# Fitting a minibinder to a bacterial nickel-responsive regulator

A β-sheet poses two chemical problems for a binder. Its edge offers backbone groups that need precisely aligned hydrogen-bond partners, while its face offers a shallow patchwork of nonpolar and polar side chains. The site on this target, a putative bacterial nickel-responsive regulator, presents both. All structures and binding effects described here are computed predictions, not measurements.

Target sequence: MATTTRFGVSMEQELLRSFDRLIARKGYDNRSEAVRDIVREKLVEESASSPDDHVYAALVYMYDHHQRNLEKSLSSLQHDYVHSIISTTHVHVDHDHCLEVVLLHDTVRTVTQLADRLLSIKGVQHGKLTVTSPVSHPAHHHHHKHTYR

Starting binder, 92 residues: SSEEELEEELMELMDEAARIALEYLRALMARGGGGSRPRIYVFEDDDGKHRFKLPYPKSSEEAIPLQKKYARRLRRLVKRIKKVLKKMEEEQ

Co-folded model of the target and the binder:
Amino acid sequence: MATTTRFGVSMEQELLRSFDRLIARKGYDNRSEAVRDIVREKLVEESASSPDDHVYAALVYMYDHHQRNLEKSLSSLQHDYVHSIISTTHVHVDHDHCLEVVLLHDTVRTVTQLADRLLSIKGVQHGKLTVTSPVSHPAHHHHHKHTYR
Amino acid sequence: SSEEELEEELMELMDEAARIALEYLRALMARGGGGSRPRIYVFEDDDGKHRFKLPYPKSSEEAIPLQKKYARRLRRLVKRIKKVLKKMEEEQ
């Protein structure tokens, strides 16, 4: 363990309670240990493919379809990435919720950028980006390896 | 089950939605997808609205069975999502 640095985080009280319950269930001794592992795992996920690799991805989320400004924000953001988006599937889940599934084809950098921007919009719920290769591989490590010509 | 377990179940269903969509995409690609330009298809049925921006259009006849399978799988998944959301509301 090399040098450590401290920083502070403020959270809504309810979020912090949920976090404490989660880390206790997973067997962590303290918040710092849990945070380090979560950050480490996220950094590994982000580095699983080269940023310049072209991948297929699915961005899935829910939102409240009654929020007029939210739909405008989502549409505007997706328009900025029109060349990355293969398809968008929109499903009415119930009176309050829509599910959207956005299929993407672009570099890891670009699909990650879109996901980060979209999922940070207030009102977007339960969002997740799943990245995979364009050829029948189950993992998102498609290729740094090339067959010889 | 607890609210945490319901939230985990919901996130697993969202993962399944992604898998269903990516399986649909792979099936389209196996049928000769791979054109250089996307085309936009708008399709709406009783289960919801579907807007498809495909990288290589085949005739709609080749795409229709795949779209129906995708829609059917998504409908089944949405029913499960509805149940989880309802349970989360009842436990609040």

The binder's first helix lies across the sheet, its second strand pairs with target residues Ile86 to His90, and its second helix reaches target Thr89, Val91 and Val93. Each round mutates the template, the best design so far, and is judged against it. Mutations are always in the binder.

## The first helix and the sheet face

Round 1 makes Glu4→Asp and Glu7→Arg, with no predicted change in binding. Glu4 gives up a salt bridge to target Arg21 and Glu7 a hydrogen bond to target His126, and neither replacement finds a steady partner. These polar links at the helix tip seem dispensable, but the template stays as it is.

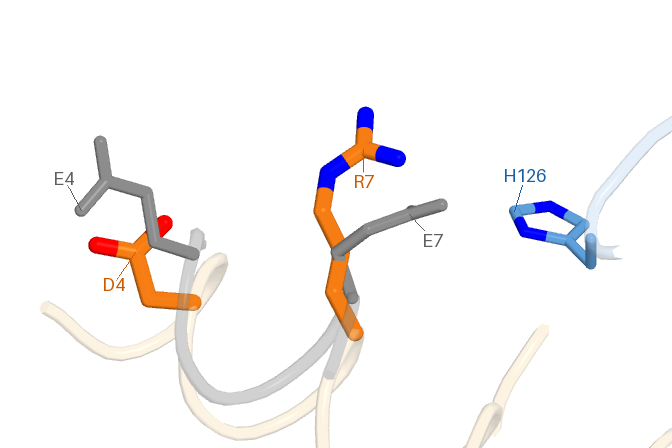
Glu4→Asp and Glu7→Arg near target His126, with old side chains in gray, new ones in orange and target residues in blue. Each close-up shows one of several predicted models, with close polar atoms joined by dashes; the text counts only contacts that most of the models share.

In round 2, Ala21→Gln with Leu22→Val brings a large predicted loss. Ala21 rests on target Leu103, and the longer glutamine also reaches Val101 and hydrogen-bonds to Thr89. Leu22 spans target Ala57, Ala58, Leu103, Thr130 and Thr132, whereas valine keeps only Thr132. The binder shifts and its Tyr70 leaves Thr89. Crowding at 21, thinner packing at 22 or both could be responsible.

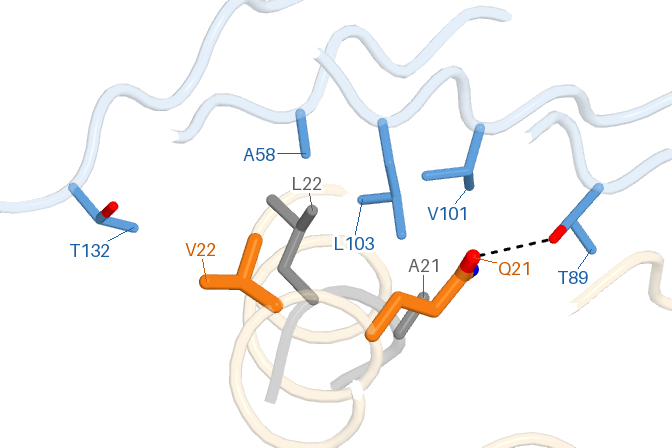
Ala21→Gln and Leu22→Val among target Ala58, Thr89, Val101, Leu103 and Thr132.

Round 3 pairs Glu7→Tyr with Asp47→His and is predicted to be tolerated, without displacing the template. The tyrosine ring packs against target His126 in place of the hydrogen bond. In a loop, Asp47 only grazes target Val91 and His92, and histidine makes no lasting contact. The pose moves, but neither position appears demanding.

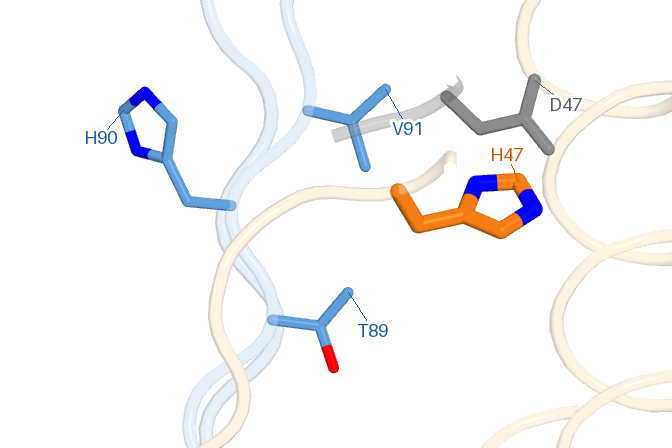
Asp47→His beside target Thr89, His90 and Val91.

## The sheet edge and nearby loops

Leu54→Val and Tyr70→Glu, in round 4, are predicted to impair binding severely. Loop residue 54 loses its backbone hydrogen bond to target Ile86. On the second helix, Tyr70 both packs against and hydrogen-bonds to target Thr89, and glutamate does neither. The binder shifts, and either lost anchor could account for the result.

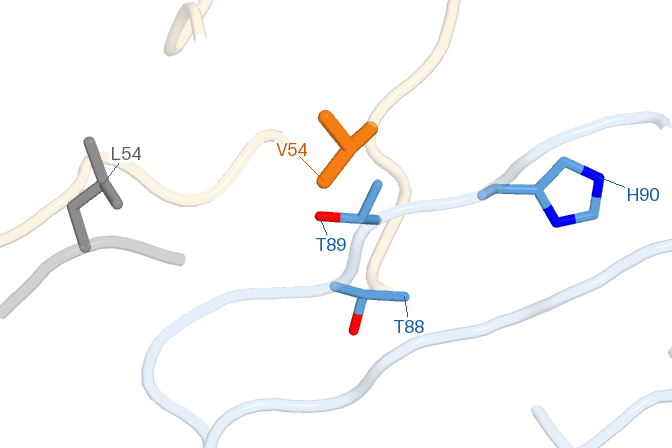
Leu54→Val with target Thr88, Thr89 and His90.

Round 5 introduces Pro38→Asp and Phe43→Trp, a predicted gain that becomes the new template. Neither original residue holds a steady contact. Asp38, in the loop before the first strand, now forms a backbone hydrogen bond with target Thr88, while Trp43 brushes His92. The binder settles differently, with its first strand along the target's edge and its Arg39 hydrogen-bonded to Thr88. Proline lacks an amide hydrogen and restricts the backbone, so removing it may ease strand pairing, though the tryptophan could also contribute.

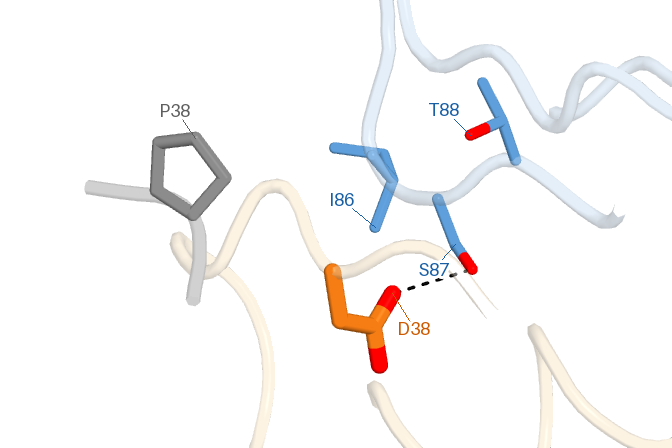
Pro38→Asp alongside target Ile86, Ser87 and Thr88.

Round 6 tries Arg37→Ala and Asp38→Asn, which are predicted to be neutral and are not kept. Alanine gives up the arginine's packing on target Val82. Asparagine preserves the backbone bond to Thr88 and adds contact with Ser87, suggesting that position 38 does not need a negative charge.

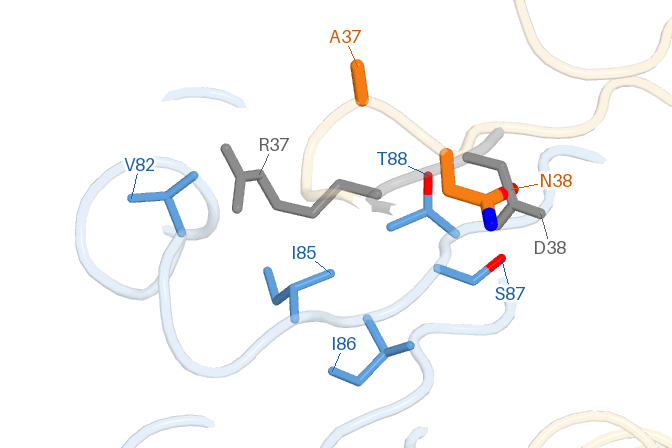
Arg37→Ala and Asp38→Asn near target Val82, Ile86, Ser87 and Thr88.

Round 7, Leu22→Val with Asp38→Tyr, is predicted to be damaging. Tyr38 still bonds to target Thr88 through its backbone. Val22 retains target Thr130 and Thr132 but loses Tyr56, Ala57 and Ala58, and neighboring helix residues lose contacts too. As in round 2, valine seems too short for this spot, although it is never tested alone.

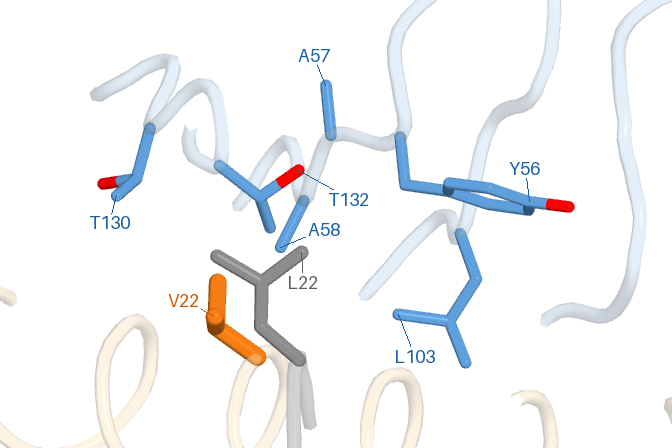
Leu22→Val facing target Tyr56, Ala57, Ala58, Thr130 and Thr132.

In round 8, Val42→Ile and Phe52→Ile are predicted to improve binding, and both enter the template. Like valine, Ile42 pairs its backbone with target His90 and His92 and packs on Val91. Position 52, on the second strand, has no steady target contact before or after. Elsewhere, binder Arg39 gains packing on target Thr88, and binder His50 bonds to the backbone of Val93. Isoleucine suits β-strands and may steady the binder's sheet, but the mutated residues' own contacts do not explain the gain.

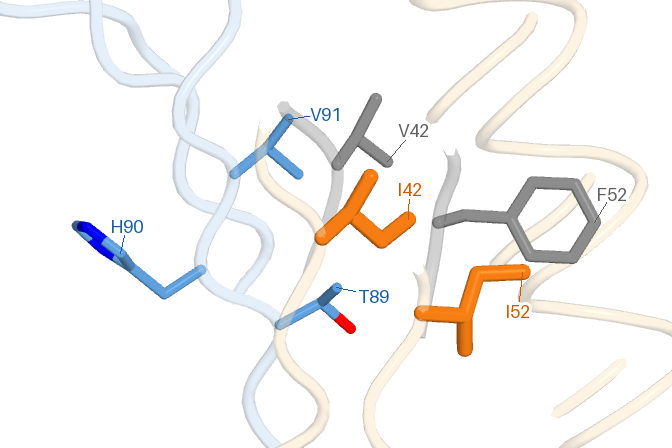
Val42→Ile and Phe52→Ile, shown with target Thr89, His90 and Val91.

Glu8→Arg and Arg37→Gly leave predicted binding about level in round 9, so the template stands. Glu8 only skims target Ser18, and arginine finds no partner. Gly37 loses the contact with target Val82 and lightly touches Ile85 and Ile86. Once again, the side chain at 37 looks expendable.

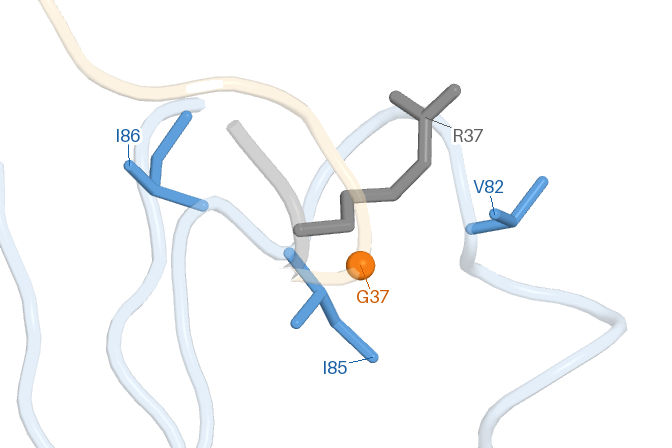
Arg37→Gly near target Val82, Ile85 and Ile86.

## Where the helices meet the central strands

Round 10 combines Leu25→Trp and Tyr70→Arg for a large predicted loss. Tryptophan touches the same target residues as leucine: Tyr56, Ile86 and Leu103. However, the binder moves and its Ala21 leaves Leu103, as might happen if the bulky ring props up the helix. Arg70 keeps a hydrogen bond to target Thr89 but lacks the tyrosine's packing, another possible cause.

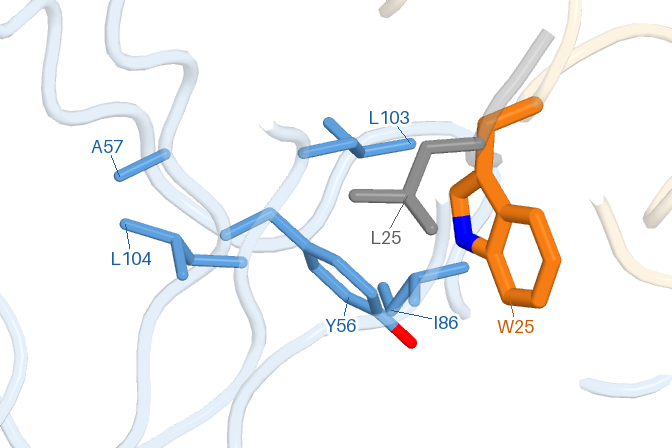
Leu25→Trp against target Tyr56, Ile86 and Leu103.

With Ile42→Thr and Val78→Leu, round 11 is predicted to be tolerated but offers no advance. Leu78, on the second helix, covers target Val91 and Val93 just as valine does. Thr42 loses both strand pairing and packing. In the shifted pose, binder Trp43 meets target Val91 and binder Asp47 meets His92, which may compensate.

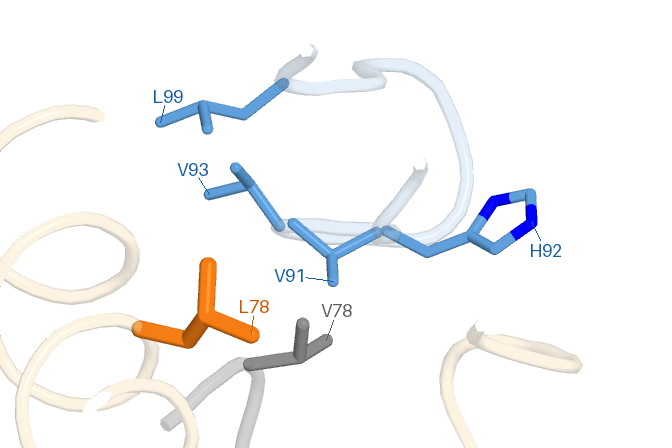
Val78→Leu beside target Val91, His92, Val93 and Leu99.

Round 12 makes Glu12→Lys and Ala21→Tyr and is predicted to be strongly damaging. The charge reversal removes a salt bridge to target Arg25. Tyr21, like the earlier glutamine, extends beyond target Leu103 to Val101 and Thr89, while the binder shifts and its Tyr24 and Arg26 lose packing. A large residue at 21 probably disturbs the seating of the helix, though the lost salt bridge may matter too.

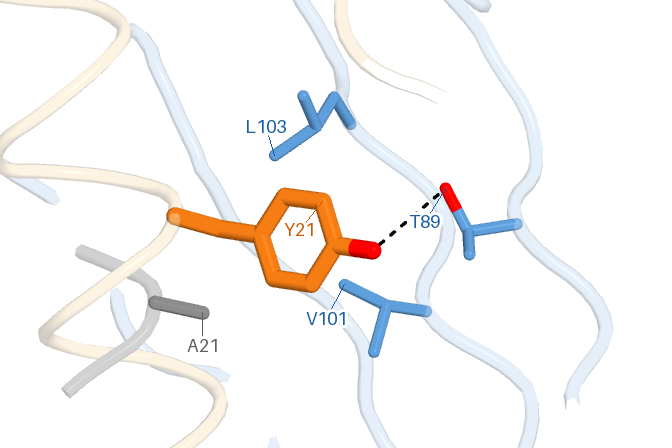
Ala21→Tyr among target Thr89, Val101 and Leu103.

## The rim of the interface

Round 13, Arg19→Thr with Leu85→His, has no clear predicted effect and is set aside. Position 19 makes no steady contact in either form. Near the end of the second helix, His85 packs on target Met62 and His97 as leucine does, so this spot appears to accept a more polar group.

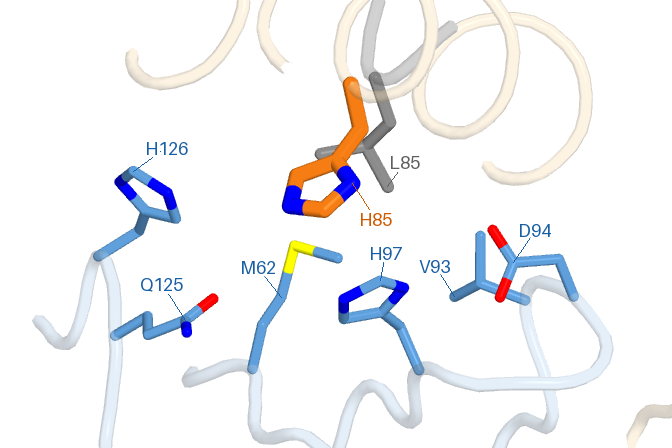
Leu85→His with target Met62, Val93, His97 and His126.

Met29→Lys and Arg73→Ile are predicted to be neutral in round 14, leaving the template unchanged. Lysine keeps the methionine's contacts with target Tyr56 and His105 and adds Ile86, plausibly because its hydrocarbon stem can do similar work. Neither residue at 73 engages the target.

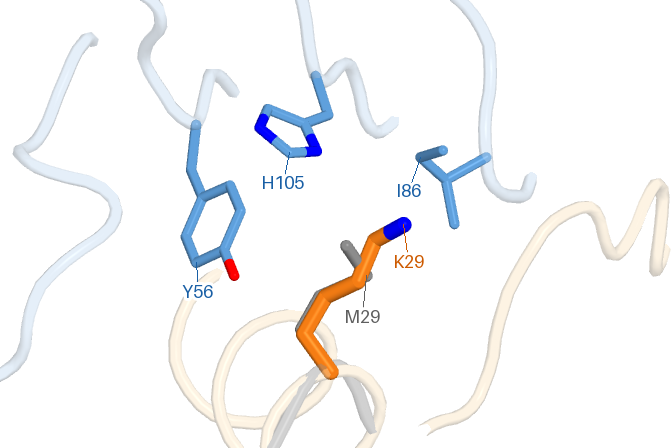
Met29→Lys next to target Tyr56, Ile86 and His105.

Round 15 brings Tyr24→Thr and Gly35→Tyr, which are predicted to impair binding. Threonine loses the tyrosine's packing on target Leu103. Where glycine only grazes target Ile86, Tyr35 packs on Ile86 and Ser87 and hydrogen-bonds to the serine. Binder Arg39, meanwhile, loses its hydrogen bond to target His90. The new loop contacts seem not to repay these losses, and replacing a flexible glycine may carry its own cost.

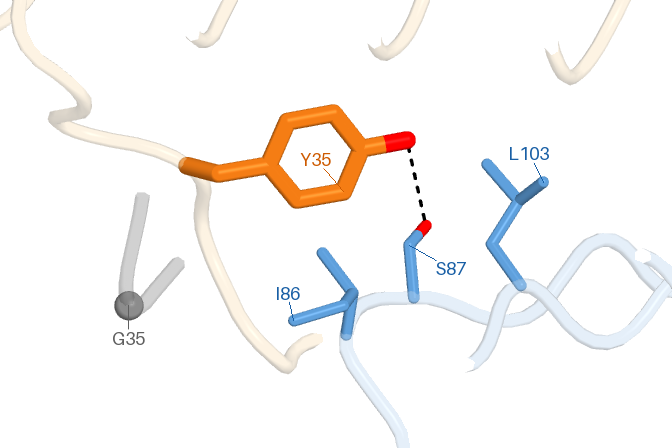
Gly35→Tyr near target Ile86, Ser87 and Leu103.

## The whole interface

The best design comes from round 8 and carries Pro38→Asp, Val42→Ile, Phe43→Trp and Phe52→Ile. It shows a large predicted gain over the start, with a confidently modelled interface.

Final binder: SSEEELEEELMELMDEAARIALEYLRALMARGGGGSRDRIYIWEDDDGKHRIKLPYPKSSEEAIPLQKKYARRLRRLVKRIKKVLKKMEEEQ

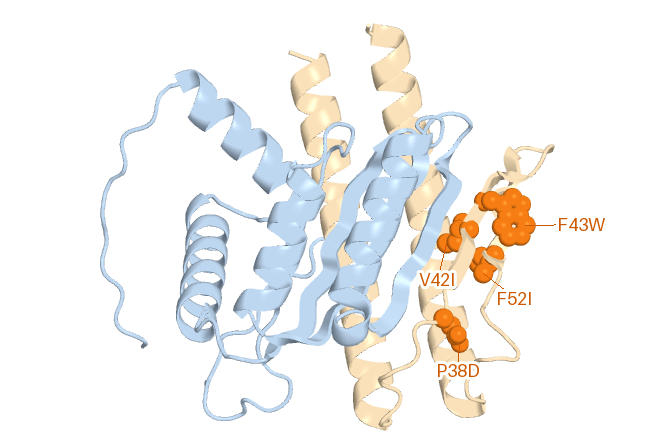
The final complex, with the target in pale blue, the binder in pale orange and side chains that differ from the start as orange spheres.

On the sheet face, the predictions favor a closely fitted helix. That means a small Ala21 against target Leu103, leucines at 22 and 25 covering the region around Tyr56, and an aromatic Tyr24 also on Leu103. Binder Met14, never varied, sits against target Val60, Tyr61, Met62 and Leu99. On the second helix, Tyr70 supplies both packing and a hydrogen bond to target Thr89, and an aliphatic residue at 78 covers Val91 and Val93.

Along the edge, the predictions favor a strand paired with target Thr88, His90 and His92. The best arrangement has no proline at 38, tryptophan at 43 and isoleucines at 42 and 52, with Arg39 forming a salt bridge to target Glu100. Positions 7, 29, 37 and 85 allow more variety.

The changes to avoid are enlarging residue 21 or 25, shortening 22 or 24, and replacing Tyr70 with a charged residue. Each was tested alongside another mutation, so individual blame remains an inference. Together they suggest that extra contacts count for little when the helix loses its fit against the sheet.